# Reading a minibinder's interface with a superoxide dismutase family protein

The target is a superoxide dismutase family protein from *Paracoccus suum*.

Target sequence: MAHSVAEVSNAEGKPLGSVRIADTASGELHVIVDLKDLPPGGVHAIHIHEFGKCEPPTFESAGGHLAGGKKHGAMDPGGQHQGDLPNVTVAADGTAKVEFFTNGVKVADVTDADGGAIVVHAKPDDYTSQPSGAAGDRIACGVFAAAK

Starting binder sequence: GALAEIDAAARDAEEQLERALENPNDPEAREAAYKASGRYANKVLEIGIRGDAYRDIEEVLEDEDLSAEERRAAVEEHRERLREVQREVRRAFQ

Computed backbone of the complex, before any changes:
């Protein structure tokens, strides 16, 4: 089963940890978030973006969410994007360690010729606003490595 | 060369934007258009030129509240910015 890891940095280049994605036998994508030094106590959107390019300070080079022909958000009838993921809560010590499964996306979709990136946003995803869930600025980004 | 590749990406972005306008209810056509614009912007960025004009095209193409006329006008404004960026690219290669 294929997997990939994104090493995540903030706009200043400080390493914040990693996000791992892996294909599973059921066809779901296993996502493991292991991040640190985030704003304590916050809730942040985290998404897979369509280009594997993390140019600071804005990370706009990552493009939009990996969409797969869908609309943003689990709460929209046309949703959700392939790259839409549940919000991440940051602990009081600034860490976010969570794992989950998501549907509709495989490692190959994130490691194709365009690549893919994980982006952490300043605000939570509201799960419905188009096209990005009103998640605000991009505060961290990591490029998914070639599939293994 | 690099200029030829950037020129090709610009032509692809123009073609996909027009296809999206011709097929406004086709989500694959809309996605192809904003991805082509993003690829162009990233390729231009490789030579140090920021293509700000392409950042919001996804929002325009996916805005369900725009009328067909409003969408066409916004997309045409984006295409004008594309052409302005491409002129800057060509100057950089002179």
């Amino acid at each position: 089963m294929a997997h990939s890891v994104a090493e995540v940095s903030n706009a200043e280049g400080k390493p914040l940890g990693s996000v791992r994605i892996a294909d599973t036998a059921s066809g779901e994508l296993h996502v493991i978030v292991d991040l640190k030094d985030l704003p304590p106590g916050g809730v942040h959107a985290i998404h897979i973006h369509e280009f594997g390019k993390c140019e600071p300070p804005t990370f706009e080079s990552a493009g939009g969410h990996l969409a797969g022909g869908k609309k943003h958000g689990a709460m929209d009838p046309g949703g959700q994007h392939q790259g839409d993921l549940p919000n991440v809560t940051v602990a009081a010590d600034g860490t976010a360690k969570v794992e989950f499964f998501t549907n509709g996306v495989k490692v190959a979709d994130v490691t194709d010729a365009d690549g893919g990136a994980i982006v952490v946003h300043a605000k939570p995803d509201d799960y419905t606003s188009q096209p990005s869930g009103a998640a605000g600025d991009r505060i961290a980004c990591g490029v998914f490595a070639a599939a293994k | 060369g690099a200029l030829a590749e950037i020129d090709a990406a610009a032509r692809d972005a123009e073609e996909q934007l027009e296809r999206a306008l011709e097929n406004p209810n086709d989500p694959e056509a809309r996605e192809a258009a904003y991805k082509a614009s993003g690829r162009y912007a990233n390729k231009v960025l490789e030579i140090g030129i920021r293509g700000d004009a392409y950042r919001d095209i996804e929002e325009v193409l996916e805005d369900e509240d725009l009328s067909a006329e409003e969408r066409r006008a916004a997309v045409e404004e984006h295409r004008e910015r594309l052409r302005e960026v491409q002129r800057e690219v060509r100057r950089a290669f002179q």

Every structure and binding outcome here comes from computation, not from measurement.

## Helix 2 and the contacts beyond it

Is the E31W, E58F, E64L design expected to bind less well than its parent, the starting binder?

Prediction: Yes, far less well. In the parent, binder Glu31 rests against target Ala67 and hydrogen-bonds to the backbone of Gly68 and Gly69. Binder Glu58, in helix 3, meets target Pro131, and the binder's loop residue Glu64 forms a salt bridge with target Lys71. With all three made hydrophobic, the binder cannot be placed reliably, and no single substitution can be blamed.

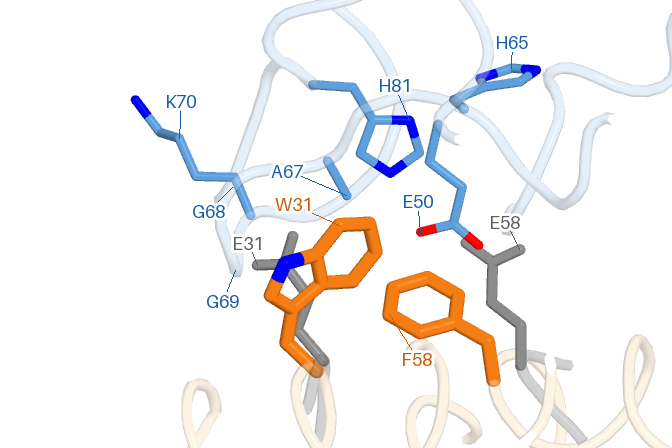
E31W and E58F with target residues including Glu50 and Ala67 to Lys70, showing old side chains in gray, new ones in orange and the target's residues in blue. Throughout, dashed lines are the polar contacts of just the one model drawn; only those that persist from model to model count as bonds in the text.

Should R39S be considered a gain-of-binding design?

Prediction: No, it loses binding by a wide margin. Binder Arg39, on helix 2, lies against target Phe51 and pairs with target Asp114. Serine is short and uncharged, so it probably supplies neither contact, and the modelled binding mode becomes uncertain. The starting binder remains the parent.

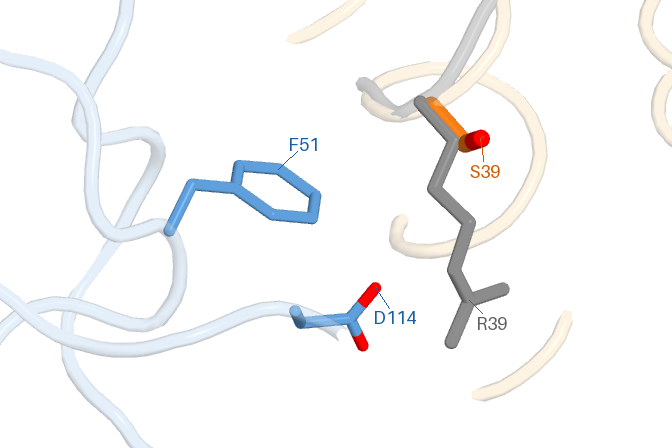
R39S laid onto the parent's pose, with target Phe51 and Asp114.

Does the E28V, E31Q, Y34Q design show enhanced predicted affinity over the parent?

Prediction: Yes, enhanced. Binder Gln31 keeps the contact with target Ala67, adds one with Gly69, and hydrogen-bonds to the backbone of Gly69 and Lys70. A neutral amide can both donate and accept hydrogen bonds, which may suit this exposed backbone. Binder Val28 grazes target Gly69, where glutamate had no lasting contact, while Gln34 gives up the tyrosine's contact with target Glu50. The three share the credit, and this design becomes the parent.

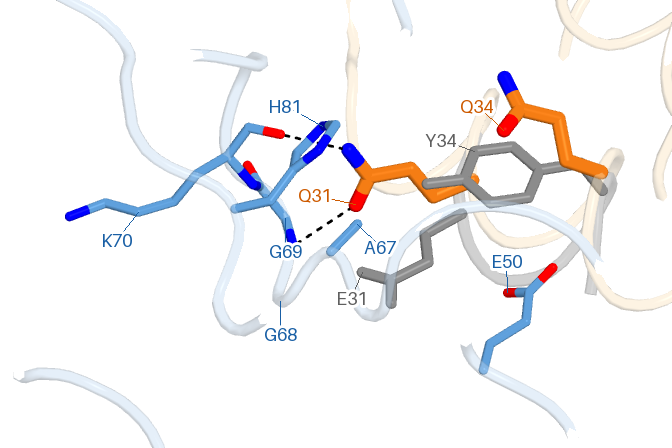
E31Q and Y34Q with target Glu50, Ala67 to Lys70 and His81.

What is the verdict on Q31R, G38M and V44I together: a help, a hindrance, or neither for binding?

Prediction: A severe hindrance. No dependable complex emerges. Arginine may be too long to reproduce binder Gln31's backbone hydrogen bonds, and methionine adds bulk where binder Gly38 just brushes target Phe51. Binder Val44 has no regular target contact to lose. These effects cannot be separated, and none of the substitutions is kept.

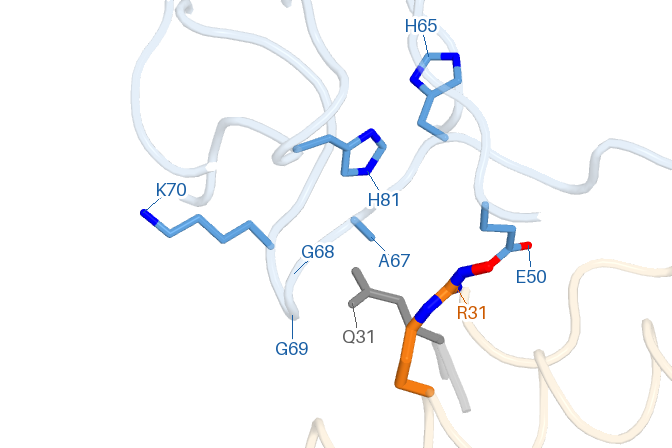
Q31R with target Glu50, His65, Ala67 to Lys70 and His81.

Does E46F reduce the binder's predicted affinity?

Prediction: Yes, it reduces it sharply. Binder Glu46, further along helix 2, forms a salt bridge with target Lys53. With phenylalanine there, the binder has no well-defined position on the target. The likely cause is that a bulky, uncharged ring cannot replace the lysine's acidic partner. Glu46 stays.

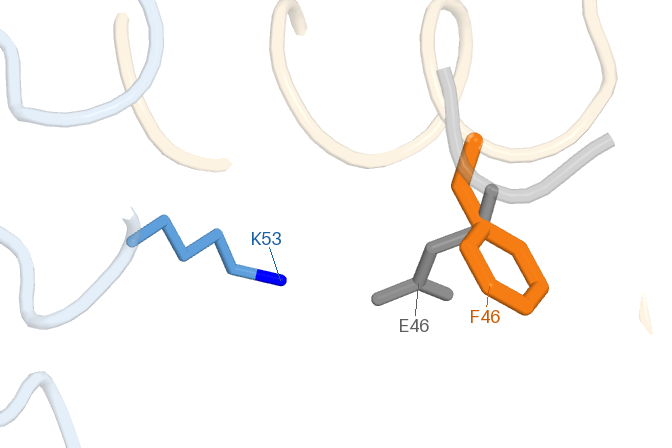
E46F beside target Lys53.

Would the R39S, E64I design be expected to bind less well than the parent?

Prediction: Yes, much less well. The substitutions remove the binder charges that pair Arg39 with target Asp114 and Glu64 with target Lys71, and the resulting model is unreliable. R39S alone does similar damage in the starting binder, so this design says little about isoleucine at 64. The parent is unchanged.

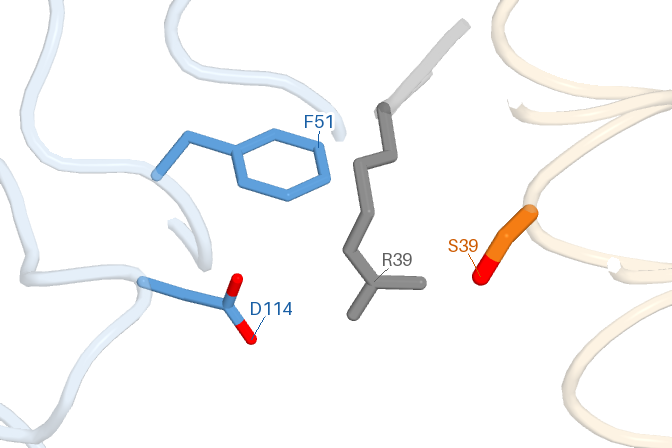
R39S from the R39S, E64I design, laid onto the parent's pose near target Phe51 and Asp114.

## The loop after helix 2 and the central contacts

Should A53E count as a gain-of-binding design?

Prediction: No, it loses binding heavily. Binder Ala53 sits in a loop and makes no lasting contact with the target, yet glutamate here leaves the placement of the binder in doubt. The contacts do not explain this. The added charge might disturb the loop or be repelled by the target's acidic residues. Alanine stays.

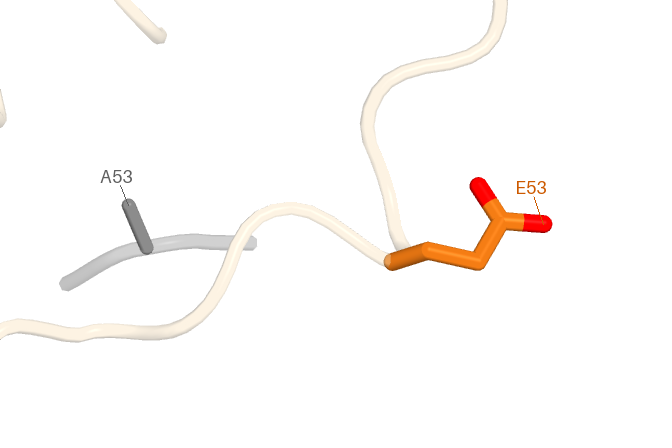
A53E laid onto the parent's pose, with no target residue close enough to draw.

Is modelled affinity enhanced in the Q31R, N42L, E62R design?

Prediction: No, greatly diminished. Binder Asn42 lies against target Lys53 and Ser61 and hydrogen-bonds to the Ser61 backbone, which a leucine side chain cannot do. The design also replaces the binder's hydrogen-bonding Gln31 and reverses the charge of its Glu62, next to target Pro131. No trustworthy arrangement results, and the loss belongs to the set, which is discarded.

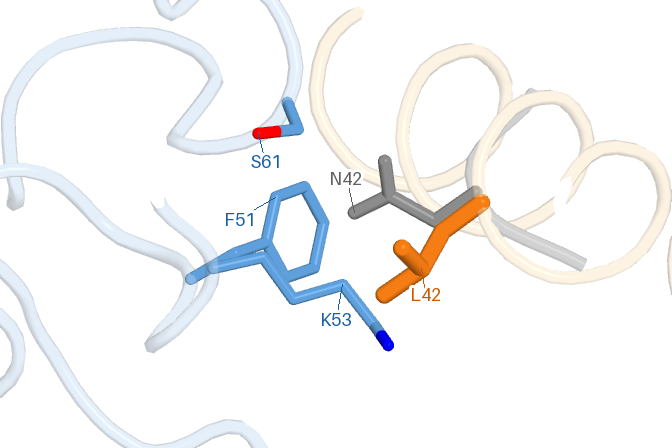
N42L laid onto the parent's pose, with target Phe51, Lys53 and Ser61.

Is K35H a help, a hindrance, or neither for binding the target?

Prediction: A major hindrance. Binder Lys35, on helix 2, runs along target Glu50 and Phe51 and forms a salt bridge with Asp114. Histidine is shorter and mostly uncharged at neutral pH, so it probably cannot do the same, and the complex is no longer modelled convincingly. Lys35 stays.

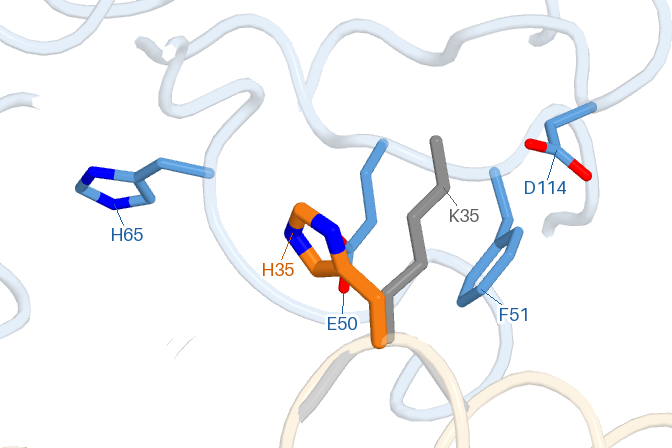
K35H laid onto the parent's pose, with target Glu50, Phe51, His65 and Asp114.

Do E46D, I47T and R55E together reduce predicted affinity?

Prediction: Yes, they reduce it. Binder Asp46 preserves the salt bridge with target Lys53, and binder position 47 stays clear of the target with either side chain. The visible change is in the binder's loop, where Arg55 lies against target Glu60 and Glu55 does not. Repulsion between the acids is a plausible cause, though this design does not isolate it. The parent stands.

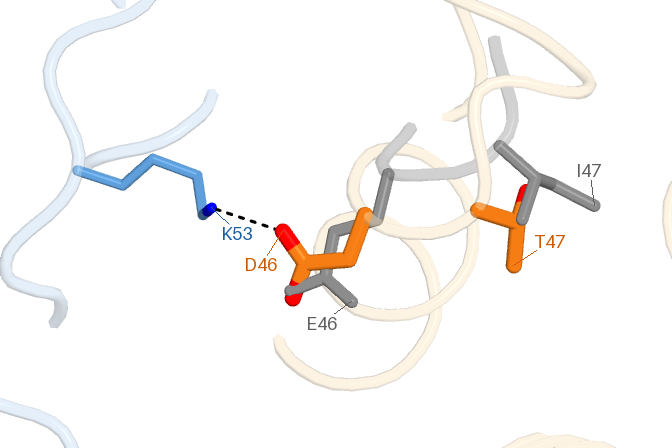
E46D and I47T with target Lys53.

Is the Q31W, E46M, R55I design predicted to bind less well than the parent?

Prediction: Yes, far less well. Binder Trp31 covers target Ala67 to Gly69 and hydrogen-bonds to Glu50, but lacks glutamine's bonds to the backbone. Binder Met46 only skims target Lys53, with no salt bridge, and binder Ile55 loses touch with target Glu60. The new hydrophobic surface apparently cannot make up for these combined losses, and the design is dropped.

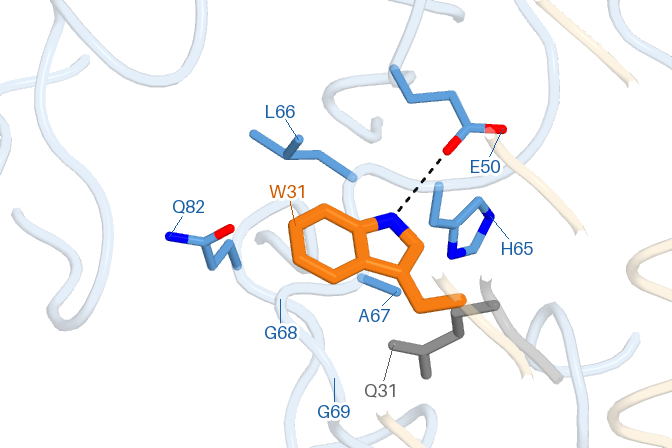
Q31W with target Glu50, His65 to Gly69 and Gln82.

## Around target Lys53 and Lys71

Should E46D on its own be considered a gain-of-binding design?

Prediction: Yes, it gains binding. Binder Asp46 keeps the salt bridge with target Lys53, and neighbouring binder Leu45 now also contacts that lysine. The shorter acid may hold the lysine where the leucine can lie against its hydrocarbon stem. E46D is carried forward in the new parent.

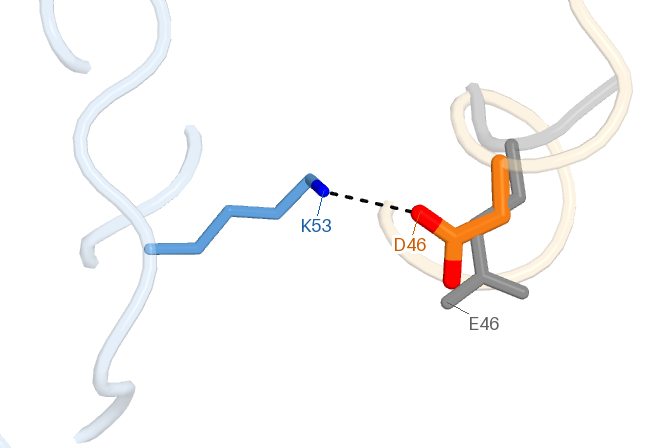
E46D beside target Lys53.

Does the E64F design show enhanced affinity in the model?

Prediction: No, strongly diminished. Binder Phe64 loses glutamate's salt bridge with target Lys71 and finds no replacement, and the binder shifts on the target. Its Gln31 moves to target Gly68, giving up contact with Ala67 and Gly69 and the hydrogen bond to Lys70. New links from binder Arg30 to the target's Gly69 backbone and from binder Lys35 to target Asp112 do not appear to compensate. Glu64 stays.

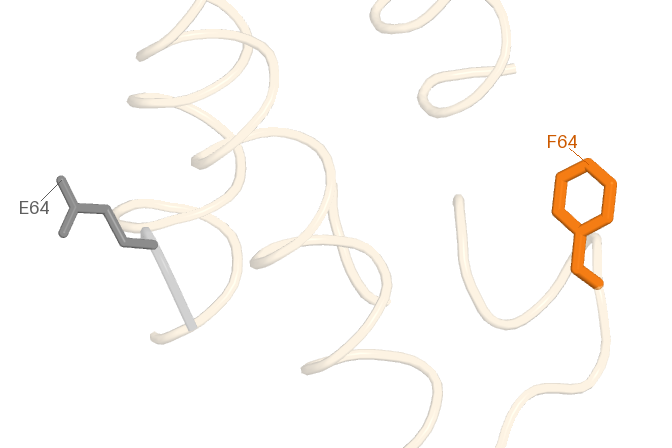
E64F with the old binder laid onto the new pose and no target residue close enough to draw.

How should I47T with A53M be judged: a help, a hindrance, or neither for binding?

Prediction: A help. Neither binder position, 47 in helix 2 or 53 in the loop, contacts the target consistently before or after, so the contacts do not explain the gain. The pair becomes part of the parent. The salt bridge from binder Glu64 to target Lys71 disappears here, which suggests that losing it is not the whole reason E64F fares badly. With E46D and I47T both now present in improved designs, suspicion for the earlier E46D, I47T, R55E loss also falls more firmly on R55E.

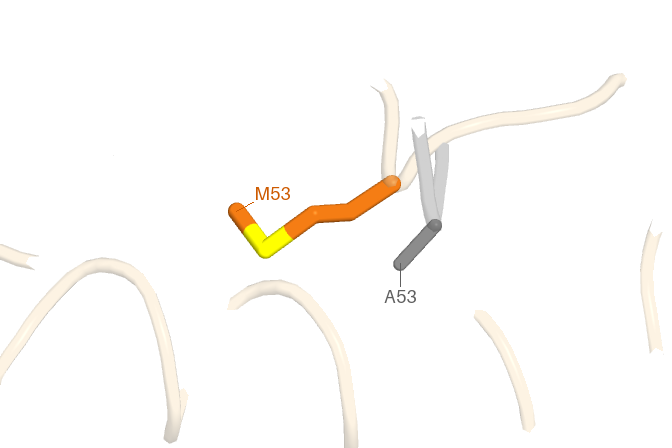
A53M, with no target residue close enough to draw.

## Side-chain shape along helix 2

Do R39K, L45F and Y54L together lower the predicted affinity?

Prediction: Yes, they lower it substantially. Binder Lys39 retains arginine's contacts with target Phe51 and Asp114. Binder Phe45 still reaches target Glu55 but no longer Lys53, and in the binder's loop Leu54 loses the tyrosine's contacts with target Glu60 and Ser61. Binder Arg55 now meets target Ser61, while binder Asp46 comes near the like charge of target Glu55. Poorer packing around positions 45 and 54 is a reasonable but unproven explanation. None of the three is kept.

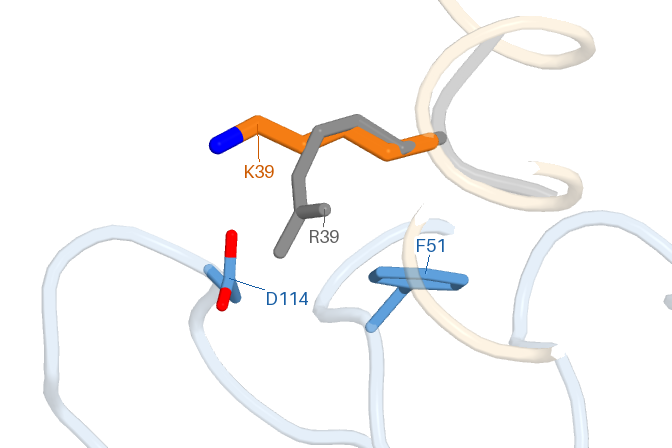
R39K with target Phe51 and Asp114.

Would L45G be expected to bind less well than the parent?

Prediction: Yes, less well. Glycine gives up binder Leu45's contacts with target Lys53 and Glu55. Binder Tyr54 also loses target Glu60 and Ser61, and binder Asp46 approaches target Glu55. In exchange, binder Asn42 gains a backbone hydrogen bond with target Lys53 and binder Arg55 meets target Glu60. The leucine seems to organize this whole patch, and glycine may also weaken the helix. Leu45 stays.

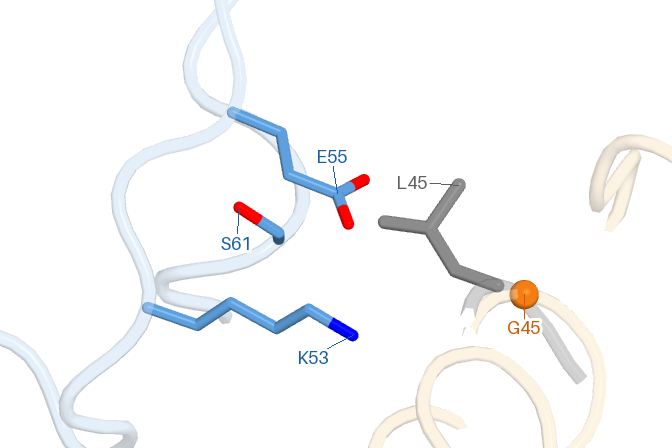
L45G with target Lys53, Glu55 and Ser61.

## The glycine-rich loop and Pro131 of the target

Should Q31E with Q34Y be considered a gain-of-binding design?

Prediction: No, it loses a great deal of binding. Both substitutions restore starting residues. Binder Glu31 hydrogen-bonds to the backbone of target Gly68 and Gly69 instead of Gly69 and Lys70, and brings a negative charge close to target Glu50. Binder Tyr34 leans on Glu50, where glutamine only brushes Glu50 and Gly64. The bridge from binder Glu64 to target Lys71 returns without rescuing the design. The two glutamines are kept, and appear valuable as a pair, perhaps partly because they avoid repulsion near Glu50.

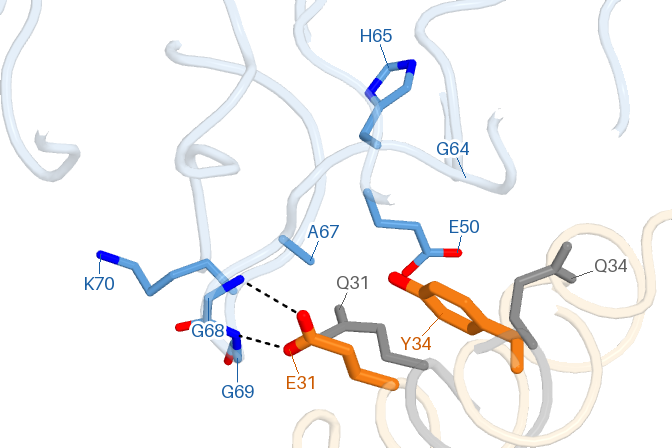
Q31E and Q34Y with target Glu50, Gly64, His65 and Ala67 to Lys70.

Does the E59Q, E62Q design show enhanced predicted affinity over the parent?

Prediction: No, diminished. On helix 3, binder Gln59 touches target Pro131 more lightly than glutamate does, while binder Gln62 keeps target Gln130 and adds Pro131. No salt bridge is lost, and these small changes do not clearly explain the decline. Both glutamates stay.

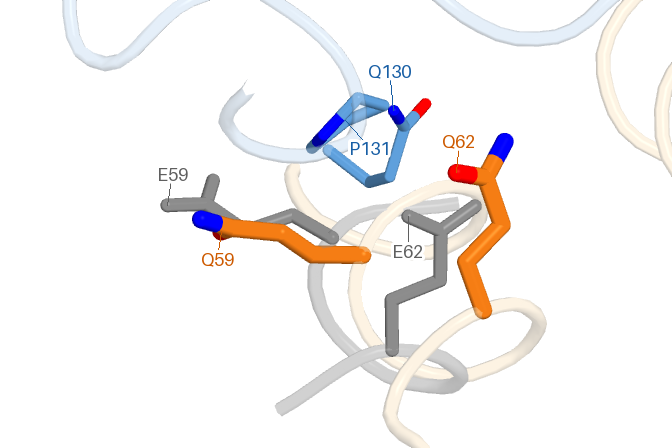
E59Q and E62Q with target Gln130 and Pro131.

## What this target wants from a binder

The best design carries E28V, E31Q, Y34Q, E46D, I47T and A53M. It is predicted to bind far better than the starting binder, and its interface is modelled with confidence.

Its sequence: GALAEIDAAARDAEEQLERALENPNDPVARQAAQKASGRYANKVLDTGIRGDMYRDIEEVLEDEDLSAEERRAAVEEHRERLREVQREVRRAFQ

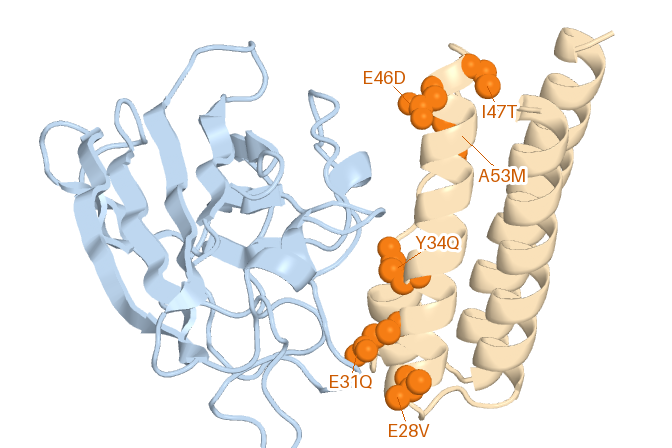
The whole final complex, with the target in pale blue, the binder in pale orange and the side chains that differ from the start as orange spheres.

The predictions favor an interface carried by binder helix 2. They prefer long, positive side chains at 35 and 39, lying against target Phe51 and pairing with Asp114. They favor glutamine at 31, bonding to the backbone of target Gly69 and Lys70, together with glutamine at 34. Around target Lys53, they favor an acid at 46, preferably aspartate, and leucine at 45. Binder Asn42, which bonds to the target's Ser61 backbone, is retained, though never changed alone.

At the edges, the favored design sets binder Pro27 against target Lys71, Tyr54 against target Glu60 and Ser61, and the helix 3 glutamates 58, 59 and 62 against target Gln130 and Pro131. Thr47 and Met53 are favored as a pair without directly meeting the target.

The predictions disfavor trading the binder's charged or hydrogen-bonding contacts for hydrophobic bulk, putting histidine at 35 or serine at 39, and removing the side chain at 45. They also argue against glutamate at binder position 53 and, less directly, at 31 and 55, near target Glu50 and Glu60.